Scientist: How can a small protein grip a sheet where aromatic and methionine side chains lie among polar groups that cost energy to strip of water? That is the problem posed by this DUF5655 domain-containing protein from Micrococcaceae.

The target sequence is: MSWTVDRFFAGSPEALEVYREVSRIASSFGNVEERASKSQVSFRRRRGFAFLWRPGAYVRSEVPVVLSLALPYEAASPRFKQIAHPSPGMWMHHLEITDAGQVDATVAAWMRQAFDFAA

The starting minibinder is: MSKLITIKGKATFKDLKKLVKKLEKEGYKLVDPDIGIRPPSDILLDLDFDDDEIISFAFVKEV

In silico complex, binder last:
């Protein structure tokens, strides 16, 4: 039994609308694969570069979805809820998103950088 | 109010993959090394690090 995007976002039209905008942007980069699992939807080229997940699945949260981006630097923006540094050359940036309008040109630019980093 | 048990560490990606198998059986979940919003374990595993690359990580268990 495999996961689909529809199954992953079942019960949250808000999260699905954010997914649609993120997917539209990622698809415009070319050669992007999407994979859904019970825990996340990943956007991949050689490896995952952008990830959508629902924080309410593992912890109590009112946020419908988080966009996580792997960048080769620590971005200086207050929009990120958390930035992790799992390896010397990579920072994971976690962006809480409550509606599709928040997936703006700044987010698209960060997604492009993450895509380029995953070459 | 629930309590979290946290294990933080560094290991090669190869050893991290082995540790995930062991600790998930004990109820731990792999998370980013800075435990804030507790992203799912699959993100670190889906970043395709080299096996010998040193990864900072955390595991959490809710009790």
């Amino acid at each position: 039994m495999s996961w689909t995007v529809d199954r992953f976002f079942a019960g949250s039209p808000e999260a699905l609308e954010v997914y649609r905008e993120v997917s539209r942007i990622a698809s415009s980069f070319g050669n992007v694969e999407e994979r859904a699992s019970k825990s996340q939807v990943s956007f991949r080229r050689r490896r995952g570069f952008a990830f959508l997940w629902r924080p309410g699945a593992y912890v109590r949260s009112e946020v419908p979805v988080v966009l996580s981006l792997a960048l080769p630097y620590e971005a200086a923006s207050p929009r990120f809820k958390q930035i992790a540094h799992p390896s010397p050359g990579m920072w994971m940036h976690h962006l809480e998103i409550t509606d599709a309008g928040q997936v703006d040109a700044t987010v698209a630019a960060w997604m492009r950088q993450a895509f380029d980093f995953a070459a | 109010m629930s309590k979290l048990i946290t294990i933080k560490g560094k290991a090669t990606f190869k050893d991290l993959k082995k540790l995930v198998k062991k600790l998930e059986k004990e109820g731990y979940k792999l998370v980013d090394p800075d435990i804030g919003i507790r992203p799912p374990s699959d993100i670190l595993l889906d970043l395709d690090f080299d096996d010998d690359e040193i990864i900072s990580f955390a595991f959490v268990k809710e009790v």

Colleague: It has to cover nonpolar surface while giving buried polar groups new partners. The structures and binding effects here may be believable, but they are computed, not measured.

Scientist: Take I37E with L47E. In the binder's loops, I37 packs on the target's W53, V66, K81 and H94 and makes a backbone hydrogen bond to its Q82, while L47 lies against the target's F51, M90 and M92.

Colleague: Predicted binding is weaker, so the starting design remains the baseline. No reliable pose emerges. Burying carboxylates on largely nonpolar patches is probably costly, though either swap could be responsible.

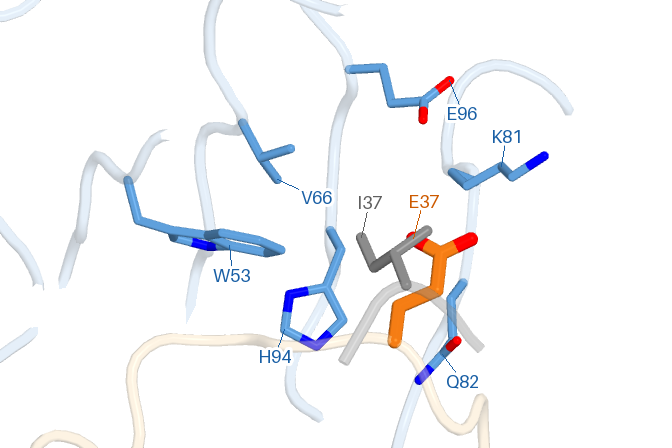
I37E overlaid on the earlier pose near target W53, V66, K81 and H94, with the old side chain gray, the new one orange and target residues blue. In every panel, a dashed line is a polar contact in that particular model; the discussion ignores those that don't recur across predictions.

Scientist: What about K29R with P39R? The binder's K29, in its second strand, has no steady contact, and its loop residue P39 rests on target W53 and H94.

Colleague: Predicted affinity falls sharply, and both are dropped. The binding mode is uncertain. I suspect the loss of proline's compact ring against the aromatics, but the swaps are not separated.

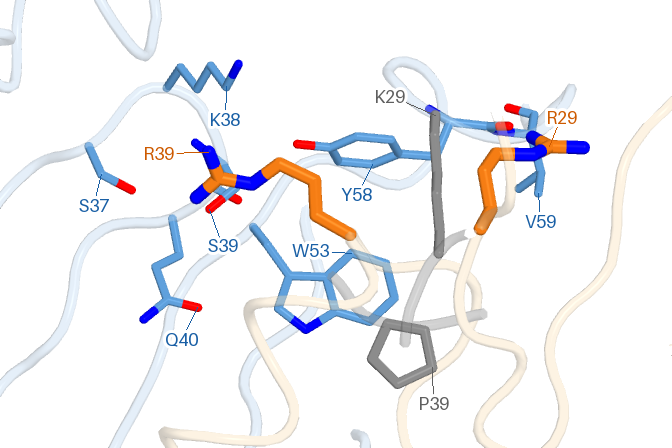
P39R and K29R overlaid on the earlier pose, with target residues including S39, W53, Y58 and V59.

Scientist: And P40V? This binder loop proline sits against target S39, W53 and Y58.

Colleague: It is predicted to be deleterious, so proline stays. The complex has no dependable pose. Valine is similar in size but lacks the ring, which may set up the turn into the second helix.

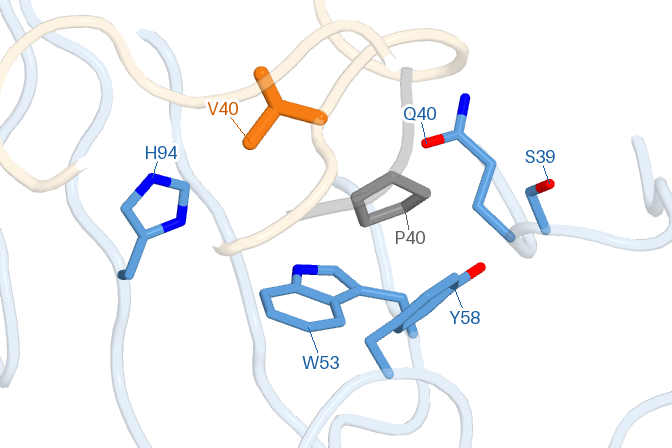
P40V with target S39, Q40, W53, Y58 and H94.

Scientist: What does D48G do? The binder's D48, in the loop after that helix, packs on target R47.

Colleague: It is expected to enhance affinity, and this design becomes the baseline. Glycine only grazes R47, but the backbone of binder L47 now hydrogen-bonds to that arginine. Binder D42 gains a hydrogen bond to target Q40, while binder I43 and D46 lose theirs to target Q40 and S42. Glycine's freedom may let the loop settle more comfortably.

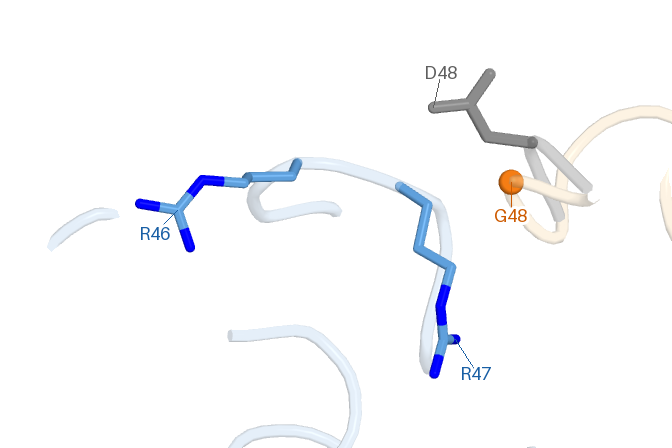
D48G beside target R46 and R47.

Scientist: How does P40V fare on this baseline, where the proline touches target S39 and W53?

Colleague: Predicted binding is much weaker, and the baseline stands. Again there is no convincing pose, consistent with the ring mattering in both backgrounds.

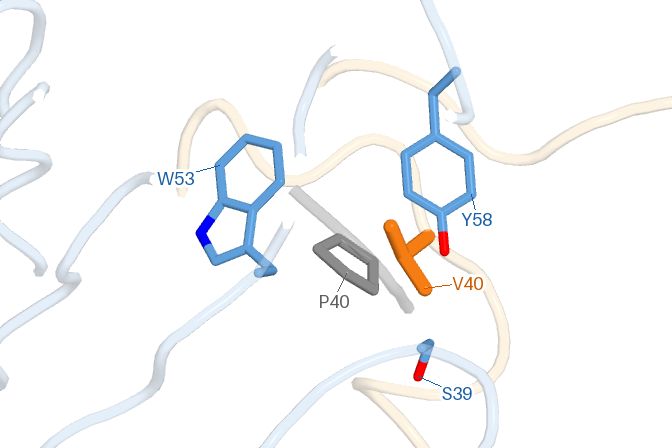
P40V with target S39, W53 and Y58.

Scientist: Consider I54G. The binder's I54, in its third strand, only brushes target P86, S87 and P88.

Colleague: That is predicted to diminish binding greatly, so it is discarded. No trustworthy pose results, and such faint contacts don't explain why. Glycine favors strands poorly and may loosen the binder's own fold.

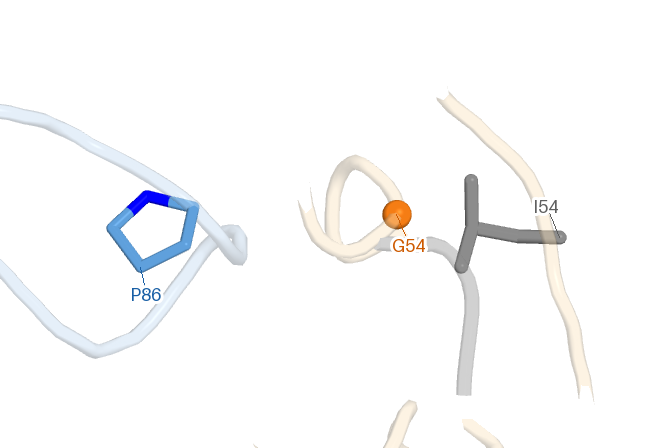
I54G overlaid on the earlier pose beside target P86.

Scientist: What about D42N with L44F, both in the binder's second helix? D42 hydrogen-bonds to target S37, S39 and Q40, and L44 packs on target P86.

Colleague: The pair is predicted to be strongly deleterious and is not kept. The binder's placement is unresolved. Asparagine may serve that polar cluster less well than a carboxylate, or phenylalanine may fit badly; this design cannot distinguish them.

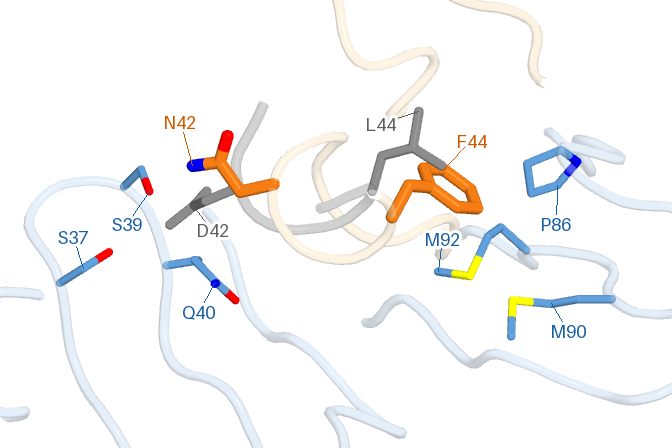
D42N and L44F overlaid on the earlier pose near target S37, S39, Q40, P86, M90 and M92.

Scientist: And P39I, at the binder proline that rests on target W53 and H94?

Colleague: Predicted affinity falls steeply, leaving the baseline unchanged. No firm pose appears. Isoleucine is nonpolar too, so proline's shape or backbone restraint seems to be what counts.

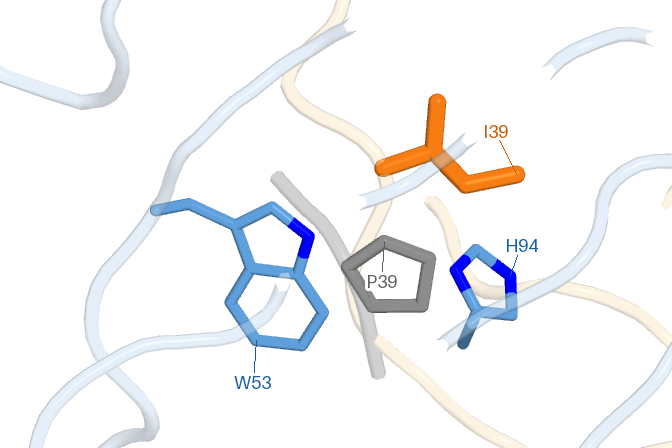
P39I overlaid on the earlier pose against target W53 and H94.

Scientist: What happens with I55K? In the baseline, this residue of the binder's third strand makes only glancing contact with target P86 and S87.

Colleague: It is expected to reduce affinity substantially, so isoleucine stays. The prediction settles on no clear pose, and the contacts say little. A charge might disturb the strand's packing within the binder.

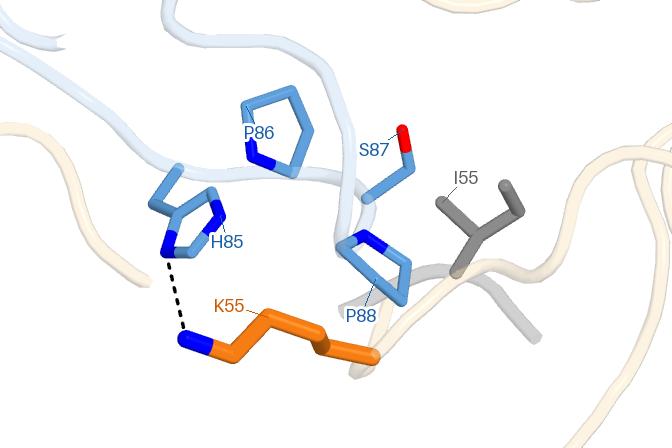
I55K near target H85, P86, S87 and P88.

Scientist: Take L47K with E62M. Binder L47 covers target F51, M90 and M92 and has that backbone bond to R47; binder E62, late in the third strand, has no lasting contact.

Colleague: Predicted binding is far weaker, and neither is retained. The pose is unreliable. Both designs with a charge at binder position 47 lose ground, suggesting a nonpolar requirement, although each carries a second swap.

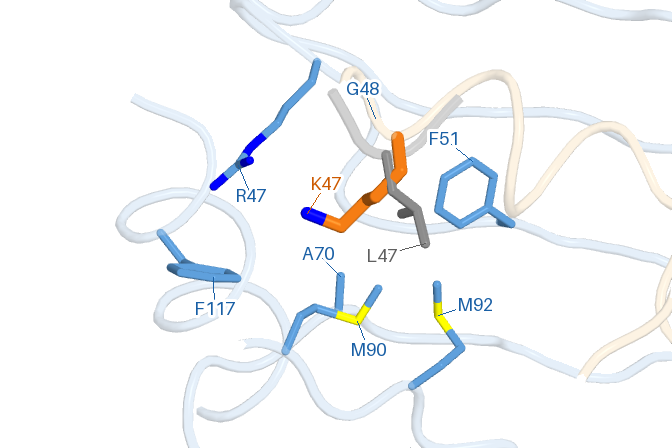
L47K with target residues including R47, F51, M90 and M92.

Scientist: How about E53L? The binder's loop residue E53 now just skims target S87.

Colleague: It is predicted to be highly deleterious and is set aside. There is no credible pose to inspect. Leucine cannot hydrogen-bond through its side chain and may dislike an exposed loop, but the slight contact hardly accounts for the effect.

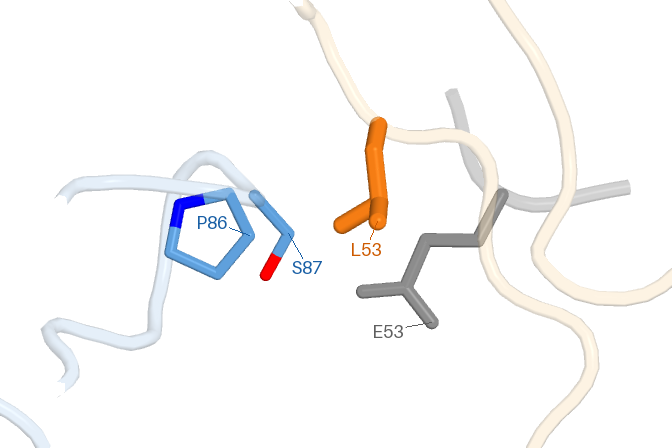
E53L overlaid on the earlier pose beside target P86 and S87.

Scientist: What does I43M do? In the binder's second helix, I43 packs on target F51 and W53.

Colleague: Predicted affinity rises, making this the baseline. Methionine keeps both aromatic contacts, reaches target S68 and M92, and makes a backbone hydrogen bond to target Q40. Binder P40 now packs on Q40, while binder D42 loses its hydrogen bond there. The longer, unbranched side chain probably fills the space over the sheet more fully.

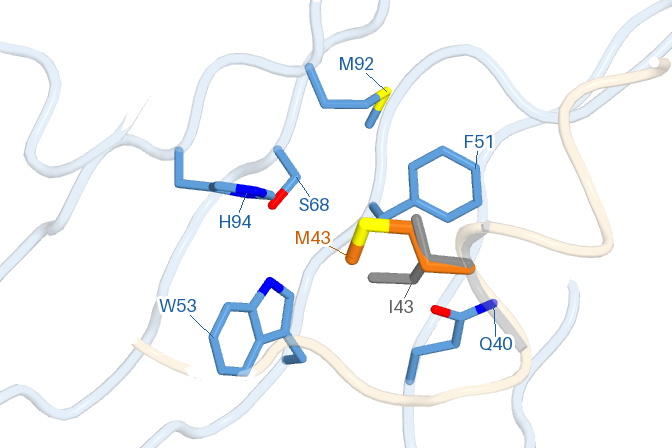
I43M among target Q40, F51, W53, S68, M92 and H94.

Scientist: And L44Y with S56R? The binder's helical L44 and third-strand S56 both pack on target P86, and S56 also bonds to it backbone to backbone.

Colleague: Together they are predicted to boost binding, and both join the baseline. Tyrosine spans target P86 and M92; arginine keeps serine's contacts and hydrogen-bonds to the backbone of target H85. Binder I35, D46 and E53 gain hydrogen bonds to target Q82, S42 and S87 respectively. Binder M43 and L47 lose their backbone bonds, and binder P33 leaves target A84. A fuller grip around P86 may explain the gain, but neither swap can take sole credit.

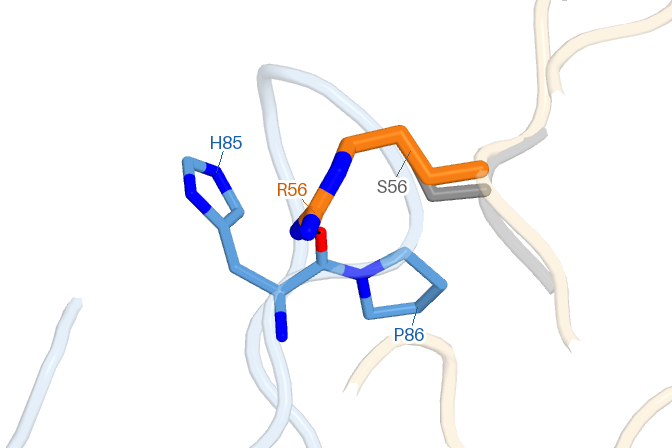
S56R beside target H85 and P86.

Scientist: What about I35Q? The binder's loop residue I35 hydrogen-bonds through its backbone to target Q82.

Colleague: Predicted affinity falls a long way, so the baseline holds. Glutamine scarcely meets Q82, and binder D46 loses its bond to target S42. Binder D34 gains a bond to the backbone of target H85, and binder F49 picks up target P86, evidently without compensating. Isoleucine may help position the loop's backbone.

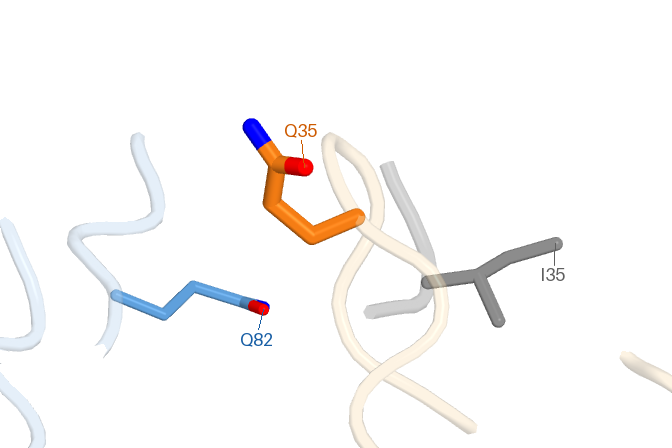
I35Q beside target Q82.

Scientist: And R38P, where the binder's loop arginine packs on target V59?

Colleague: It is expected to reduce affinity markedly and is not adopted. Proline sits only loosely near target W53, Y58 and V59. Binder D34 gains contacts with target A84 and H85, but binder I35 loses its bond to target Q82 and binder I37 stops packing there. A third consecutive proline probably pulls the loop out of position.

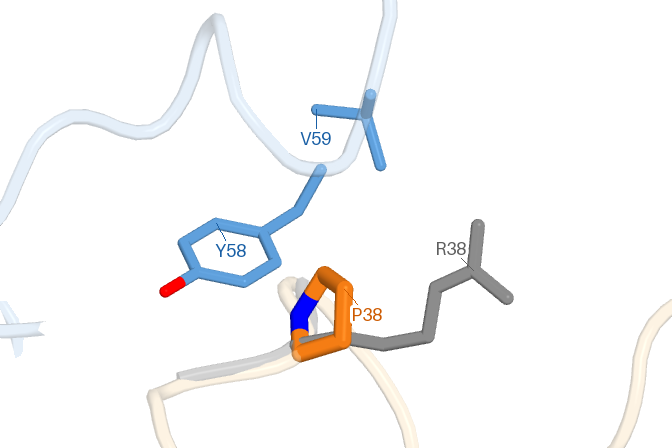
R38P near target Y58 and V59.

Scientist: What of P39V, replacing the binder ring that lies on target W53 and H94?

Colleague: Predicted binding is much weaker, so proline remains. No well-defined pose is found. Like isoleucine, and perhaps arginine, valine seems unable to reproduce proline's fit or restraint.

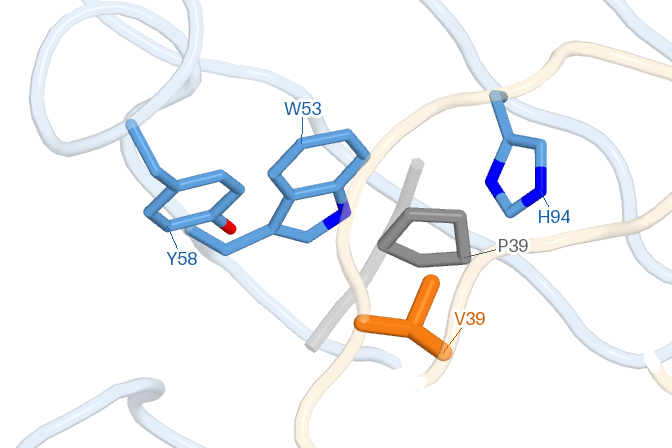
P39V overlaid on the earlier pose near target W53, Y58 and H94.

Scientist: Which design comes out best overall?

Colleague: The one carrying D48G, I43M, L44Y and S56R. Its predicted binding is far stronger than the starting design's, and its interface is modelled with confidence.

Its sequence is: MSKLITIKGKATFKDLKKLVKKLEKEGYKLVDPDIGIRPPSDMYLDLGFDDDEIIRFAFVKEV

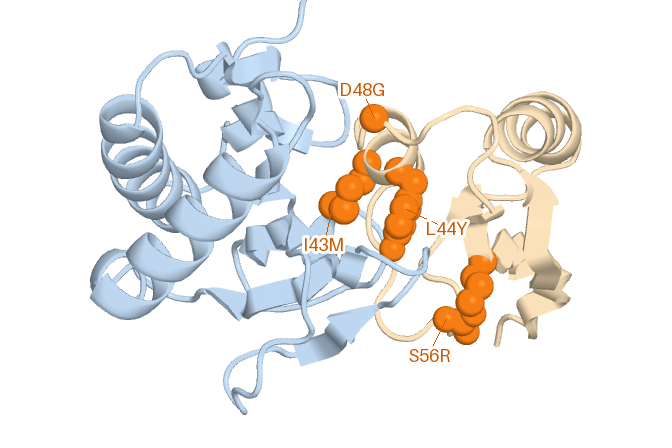
The final complex, with the target pale blue, the binder pale orange and side chains that differ from the start as orange spheres.

Scientist: So what does this target want from a binder?

Colleague: The predictions favor nonpolar cover for the target's F51, W53, M90, M92 and H94, supplied by binder I37, the rings of P39 and P40, a long flexible M43, and L47. Around that patch they favor polar partners: binder D42 for target S37 and S39, binder D46 for target S42 and R44, and the backbone of binder I35 and I37 for target Q82. Glycine suits binder position 48, and binder Y44 and R56 are favored as a pair around target P86.

They disfavor replacing either proline, adding one at binder position 38, and probably placing charges at 37 or 47. They also warn against treating binder I35, E53, I54 and I55 as free to change merely because their side chains touch little of the target.